The binder covered a patch of strand, loop and short helix on a bacterial AbrB/MazE/SpoVT family DNA-binding domain-containing protein, where charged and polar side chains lay beside hydrophobic ones.

Target sequence: MIDGSGRMEFDDVEVIRDANLILMCRVGTKVVAVPPLRMLPGTTIARMGDRGRLVLPREVALNLGLV

Starting nanobody (VHH): QVQLVESGGGLVQPGGSLRLSCAASGFTFSDNDMTWVRQAPGKGPEWIAVIFSDGESYRTDSTKGRFTISRDNAKNTLYLQMTSLKPEDTALYYCAKAKSKDSFDYYRGPGTQVTVSS

Predicted starting complex, target first:
Amino acid sequence: MIDGSGRMEFDDVEVIRDANLILMCRVGTKVVAVPPLRMLPGTTIARMGDRGRLVLPREVALNLGLV
Amino acid sequence: QVQLVESGGGLVQPGGSLRLSCAASGFTFSDNDMTWVRQAPGKGPEWIAVIFSDGESYRTDSTKGRFTISRDNAKNTLYLQMTSLKPEDTALYYCAKAKSKDSFDYYRGPGTQVTVSS
């Protein structure tokens, strides 16, 4: 269970390419490999070419270097 | 039966280089996207690179310019060439593939330890 303080939201995220285990995403100036299983409700991106919101647990965002 | 076995890890000084290998068997290697994952002590897994079956590859910015993923389909082997290693690269490195096209489950190897220390 994740409370609101444990969530990070990122807007204008682009999915560069998708695979079963990961989405390669551009977040700001960074390219990161985001595991779909760790995405939280509110995330609007799913497939290559999508642009939208990415919502992650804080610990995942830290591990990816997004914060 | 799927098997993935990593090798090539070890102790290396900052700035050093290593080449990791992942020997694959039990599936059609050339038809599968392959990934490298690392897990540092006390942290969750970090997917750091992917190479697709068509040979196109992507890396995360944390390793951009320092690590290169590649594959040799004739030898059923996945590689990770690491250069300019830093202490923060210390982790267990393993290769992974999805269990099926519609699954978030994956097969992984036991991993090979990379330790970057003065």

All structures and changes in binding described here were computed, and none was measured experimentally. Numbering is sequential along each chain rather than by an antibody scheme, and residues are the binder's unless assigned to the target.

Initially, the binder's CDR2 loop lay against target Arg17 and Met24, its CDR3 loop met target Asn20 and Leu21, and framework Trp47 rested on target Ile22 and Pro35. Each candidate was made from the working design, the best variant up to that point.

## Candidate 1

In p.Ser53Ala + p.Asp54Gly + p.Ser100Asn + p.Ser103Thr, Asp54 had formed a salt bridge with target Arg17, and Ser100 a backbone hydrogen bond with target Asn20. Ser103 had grazed that asparagine, while Ser53 had no steady partner.

Predicted binding was weaker. No reliable pose emerged, but removing a negative charge beside the arginine may have contributed.

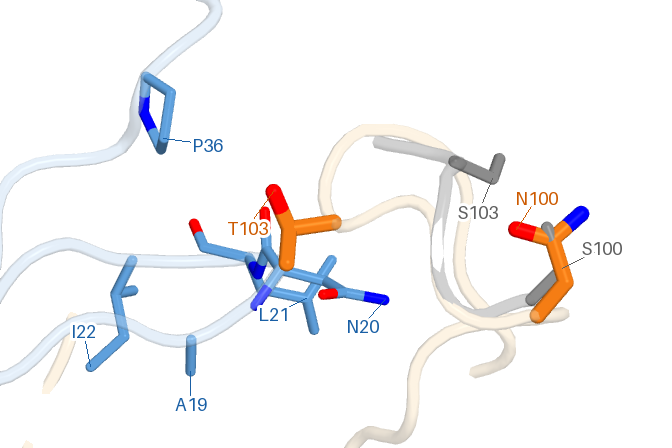
Replacements p.Ser103Thr + p.Ser100Asn are overlaid on the earlier pose near target Asn20, with old side chains gray, new ones orange and target residues blue. Dashes in these pictures mark polar contacts in a single prediction; the text counts only contacts that most of the models share.

## Candidate 2

Before p.Arg59Leu + p.Ala98Trp + p.Lys101Leu, Arg59 had brushed target Met24 and Val31, and Ala98 target Asn20 and Leu21. The Lys101 backbone had hydrogen-bonded to target Asn20.

This was a poorer predicted binder, and its placement was uncertain. Tryptophan may have been too bulky for position 98.

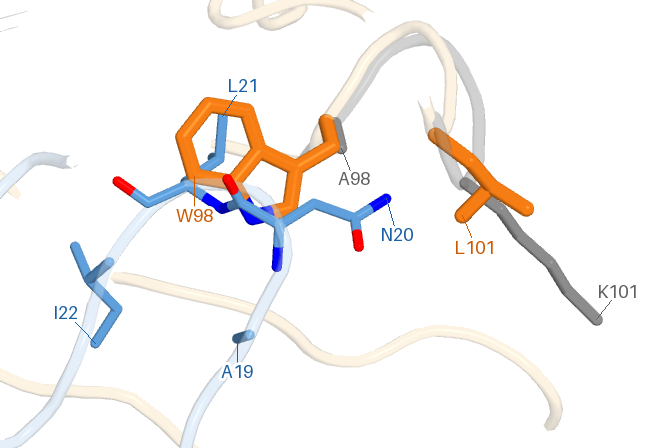
Replacements p.Ala98Trp + p.Lys101Leu are overlaid on the earlier pose near target Asn20 and Leu21.

## Candidate 3

The set p.Phe52Leu + p.Ala98Ser + p.Ser100Asn + p.Lys101Asp changed a ring lying against target Arg17, Asp18 and Ala19, along with CDR3 residues bordering target Asn20.

It was expected to hurt binding. The new contacts were unresolved, though leucine plausibly covered that surface less well than a flat ring.

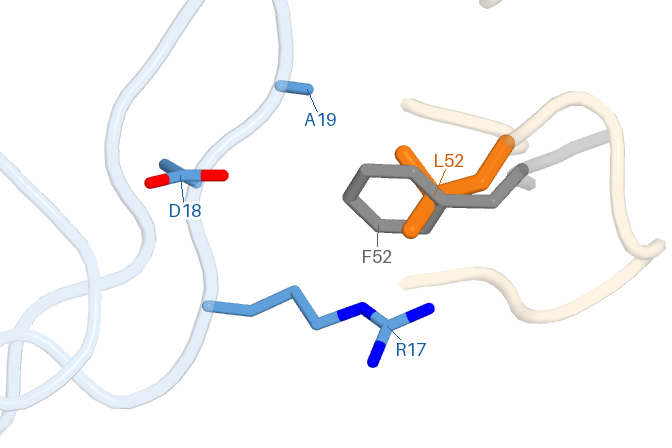
Replacement p.Phe52Leu appears beside target Arg17, Asp18 and Ala19.

## Candidate 4

With p.Asp33Ser + p.Phe52Leu + p.Tyr58Phe + p.Ser100Asn, positions 52 and 100 changed again. Asp33 had skimmed target Ala19, and Tyr58 had covered target Ile16, Arg17 and Met24.

Binding was predicted to be weaker, with no dependable pose. The replacements shared with candidate 3 were possible causes, but neither was tested alone.

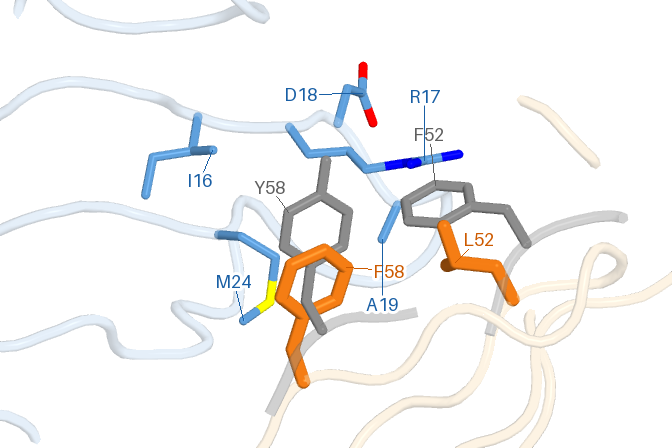
Replacements p.Phe52Leu + p.Tyr58Phe appear with target Ile16, Arg17 and Met24.

## Candidate 5

In p.Phe52Tyr + p.Asp105Glu + p.Tyr106Glu, the ring beside target Arg17 acquired a hydroxyl. Tyr106 had leaned on target Leu21, which Asp105 scarcely reached.

The result was a poorer predicted binder, so the start remained the working design. No trustworthy pose was found, but glutamate probably suited the hydrophobic leucine less than Tyr106 had.

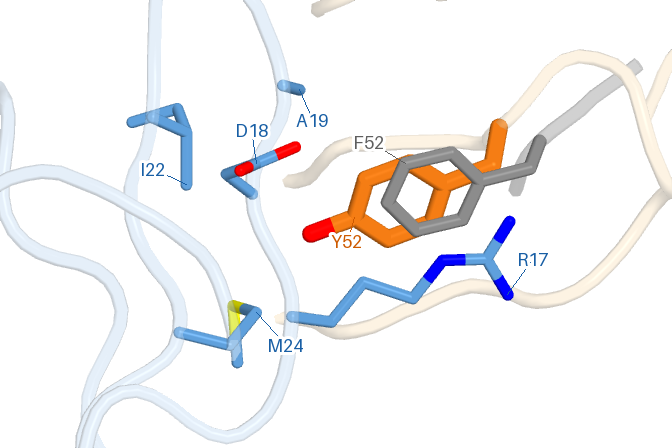
Replacement p.Phe52Tyr is shown with target Arg17, Ala19 and Met24.

## Candidate 6

The replacements p.Asp102Asn + p.Phe104Arg + p.Asp105Glu all fell in CDR3. Phe104 had rested against target Asn20, Pro36 and Leu37, while Asp102 and Asp105 had grazed target Asn20 and Leu21, respectively.

Predicted binding was much stronger, and this became the working design. Arg104 kept the ring's packing partners, formed a salt bridge with target Asp18 and hydrogen-bonded to the backbone of target Asn20 and Ala46. Asn102 made a backbone hydrogen bond to target Asn20. The pose shifted, adding framework contacts with target Leu37, Arg38 and Asn63 while shedding some CDR2 packing.

Arginine likely fitted because its long stem can pack while its tip donates hydrogen bonds, although the gain belonged to the whole set.

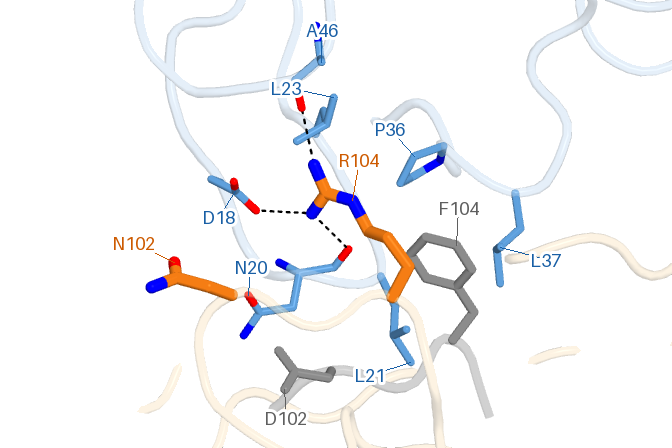
Replacements p.Phe104Arg + p.Asp102Asn appear among target Asp18, Asn20, Pro36, Leu37 and Ala46.

## Candidate 7

Before p.Thr35Pro + p.Tyr58Ala + p.Ala96Tyr, Tyr58 had lain against target Met24. Thr35 had lightly touched target Leu21 and Ile22, and Ala96 only the leucine.

The combination was expected to help binding and was carried forward. Tyr96 now packed against target Leu21, Pro35 only brushed it, Ala58 still met target Met24, and Trp47 reached target Arg38. The larger side chain at 96 may have filled space beside the leucine.

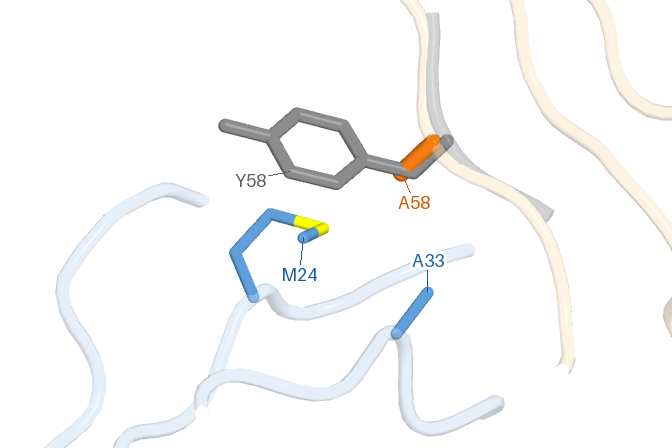
Replacement p.Tyr58Ala is shown beside target Met24 and Ala33.

## Candidate 8

The set p.Pro35Thr + p.Ala58Tyr + p.Ser100Asp + p.Asn102Ile restored the starting residues at 35 and 58, near target Leu21 and Met24. Ser100 had by now only skimmed target Asn20, to which the Asn102 backbone was hydrogen-bonded.

A better predicted binder resulted and became the working design. Asp100 made a backbone hydrogen bond to target Asn20, while Ile102 made one to target Arg47 and packed against it. Arg104 gained hydrogen bonding to target Asn20 but lost its salt bridge. Tyr58 still met target Met24 and Thr35 stayed marginal, so a better-seated CDR3 was a plausible explanation.

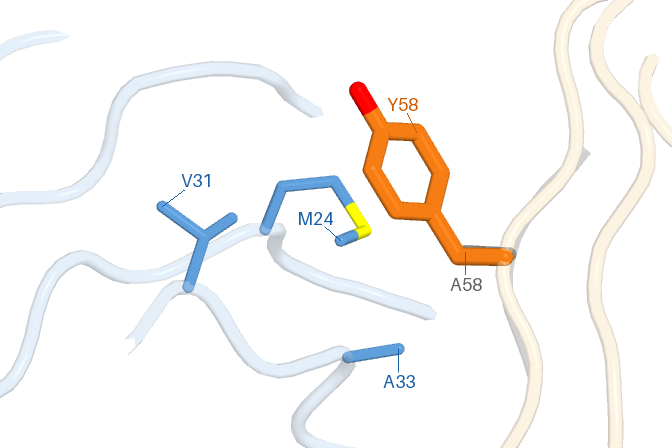
Replacement p.Ala58Tyr is shown beside target Met24, Val31 and Ala33.

## Candidate 9

In p.Asp100Thr + p.Arg104Ile + p.Tyr106Phe, Asp100 and Arg104 had hydrogen-bonded to target Asn20, the arginine also to target Ala46. Tyr106 had contacted target Leu21 and Leu37.

Predicted binding was far weaker, and the binder could not be placed reliably. Isoleucine's side chain donates no hydrogen bonds, which may explain part of the loss.

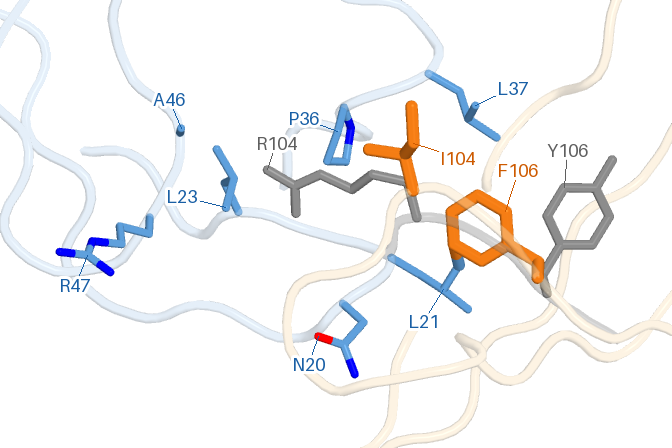
Replacements p.Arg104Ile + p.Tyr106Phe appear with target Asn20, Leu21, Leu37 and Ala46.

## Candidate 10

The set p.Phe52Leu + p.Ile102Asp + p.Arg104Lys altered the ring on target Arg17, Ala19 and Met24, the isoleucine on target Arg47, and the arginine linking target Asn20 and Ala46.

It was expected to hurt binding greatly, and gave no credible pose. Lysine preserved the charge at 104 but lacked arginine's broad hydrogen-bonding tip. Lost packing at 52 or 102 could equally have mattered.

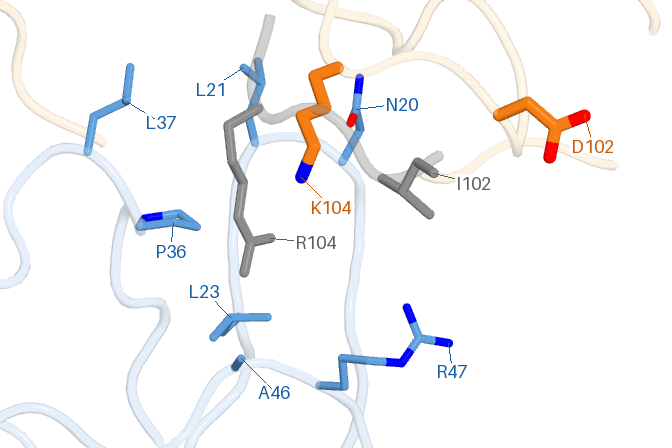
Replacements p.Arg104Lys + p.Ile102Asp appear with target Asn20, Ala46 and Arg47.

## Candidate 11

Before p.Phe52Trp + p.Tyr58Leu + p.Ala98Met + p.Ile102Tyr, Phe52 and Tyr58 had shared target Met24. Ala98 had sat against target Asn20 and Leu21, and Ile102 against target Arg47.

This was a much poorer predicted binder. Its contacts were uncertain, but larger side chains at 52, 98 and 102 may have crowded the interface.

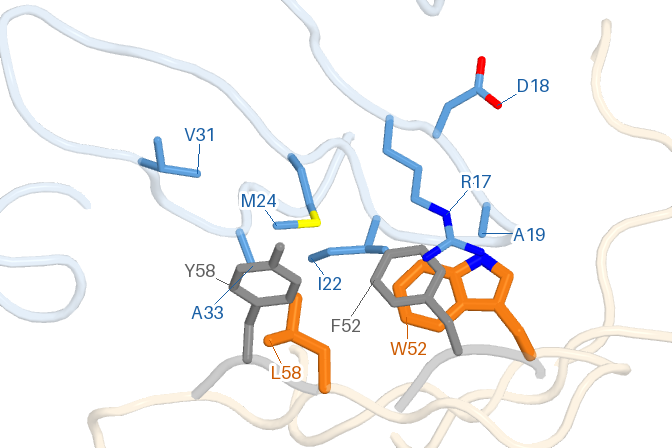
Replacements p.Phe52Trp + p.Tyr58Leu are drawn with target Arg17, Ala19 and Met24.

## Candidate 12

The replacements p.Phe52Glu + p.Asp54Tyr + p.Tyr96Arg changed a ring and a salt-bridging carboxylate at target Arg17, plus the ring on target Leu21.

Binding was predicted to be far weaker, with no settled pose. Putting charges at packing sites while removing an existing charge pair was probably costly.

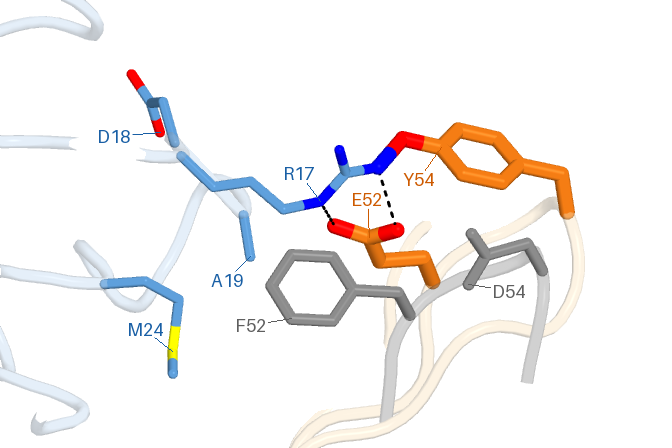
Replacements p.Phe52Glu + p.Asp54Tyr are drawn with target Arg17, Asp18 and Ala19.

## Candidate 13

In p.Asp33Met + p.Tyr96Arg + p.Lys101Asn, Asp33 had contacted target Ala19, and Tyr96 target Leu21. Lys101 had only brushed target Asn20 and Arg47.

The set was expected to hurt binding badly. No pose was reliable, but the recurrence of Arg96 suggested that charge was unwelcome beside the leucine.

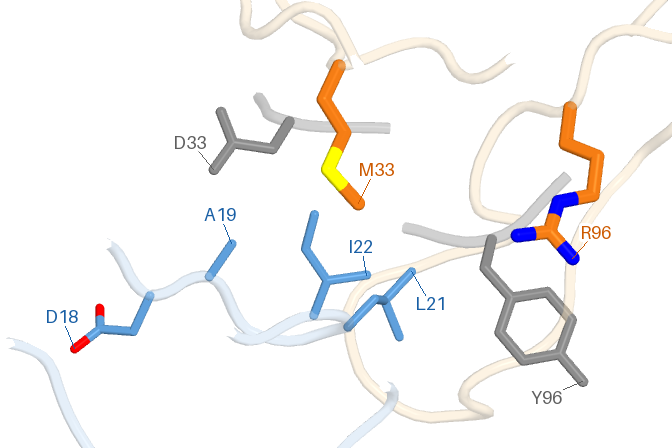
Replacements p.Asp33Met + p.Tyr96Arg appear near target Ala19 and Leu21.

## Candidate 14

The set p.Asp33Phe + p.Tyr96His + p.Ala98Arg changed residues packed along the target loop from Ala19 to Leu21.

Predicted binding was much weaker. Phe33 met target Ala19 and Asn20, but His96 scarcely reached target Leu21, and Arg98 kept only target Asn20. The pose shifted, and although Arg104 regained its salt bridge, Pro45 and Glu46 lost their bonds to target Arg38 and Asn63. Added bulk may have levered the binder out of position.

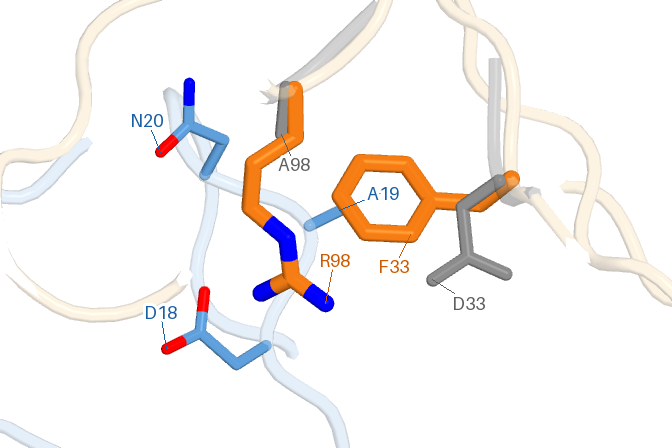
Replacements p.Asp33Phe + p.Ala98Arg appear near target Ala19 and Asn20, with the old binder overlaid on the new pose.

## Candidate 15

Before p.Ser57Ile + p.Ile102Tyr + p.Glu105Gly, Ile102 had held target Arg47, Glu105 had grazed target Leu21, and Ser57 had lacked a steady contact.

A far poorer predicted binder resulted. Tyr102 lost the arginine and merely skimmed target Asn20, while positions 57 and 105 remained peripheral. Trp47 traded target Leu37 and Arg38 for Ala33, and Val50 left target Ile22. A poorly fitting ring or a more flexible glycine may have unsettled CDR3 and nearby packing.

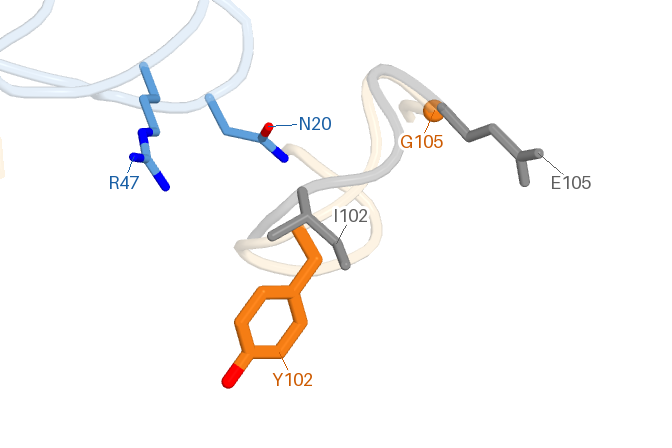
Replacements p.Ile102Tyr + p.Glu105Gly are shown with target Asn20 and Arg47.

## Candidate 16

In p.Phe52Gln + p.Glu56Tyr + p.Asp100Gln + p.Ser103His, Phe52 had packed against target Arg17 and Glu56 had formed a salt bridge with it. The Asp100 backbone had bonded to target Asn20, while Ser103 had brushed target Asn20 and Arg47.

Predicted binding was far weaker, leaving the working design unchanged. Without a dependable pose, lost packing and charge pairing at target Arg17 remained a tentative explanation.

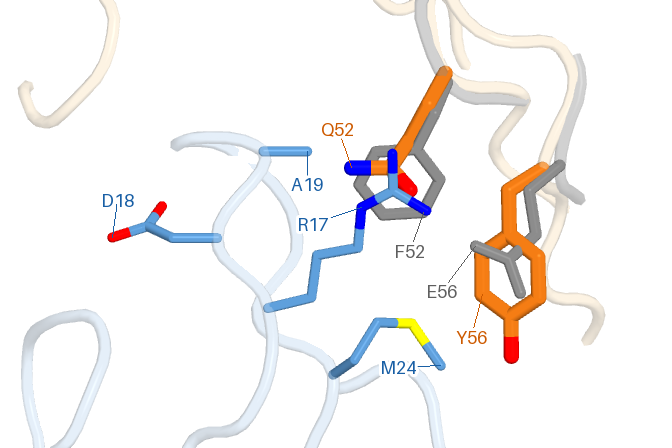
Replacements p.Phe52Gln + p.Glu56Tyr are overlaid on the earlier pose near target Arg17 and Met24.

## The design and its interface

Candidate 8 was the best overall, a far better predicted binder than the start, with a confidently modelled interface. It carried p.Ala96Tyr + p.Ser100Asp + p.Asp102Ile + p.Phe104Arg + p.Asp105Glu.

Its sequence: QVQLVESGGGLVQPGGSLRLSCAASGFTFSDNDMTWVRQAPGKGPEWIAVIFSDGESYRTDSTKGRFTISRDNAKNTLYLQMTSLKPEDTALYYCYKAKDKISREYYRGPGTQVTVSS

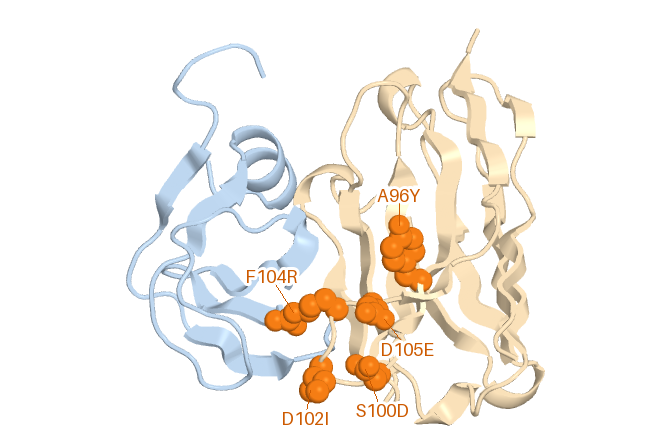
The whole complex shows the target in pale blue and the binder in pale orange, with side chains that differ from the start as orange spheres.

Because replacements always came in groups, preferences at single positions remained inferences. In CDR3, the predictions favored arginine at 104 for packing and hydrogen bonding around target Asn20 and Ala46, isoleucine at 102 against target Arg47, aspartate at 100 with its backbone bond to target Asn20, and tyrosines at 96 and 106 on target Leu21. Elsewhere they favored keeping phenylalanine at 52 and acidic residues at 54 and 56 around target Arg17, Trp47 on the hydrophobic patch, and framework hydrogen bonds to target Asn63. They disfavored combinations that put bulk at 33 or 98, placed charge at 96 or 106, or gave up Phe52, Ile102 or Arg104.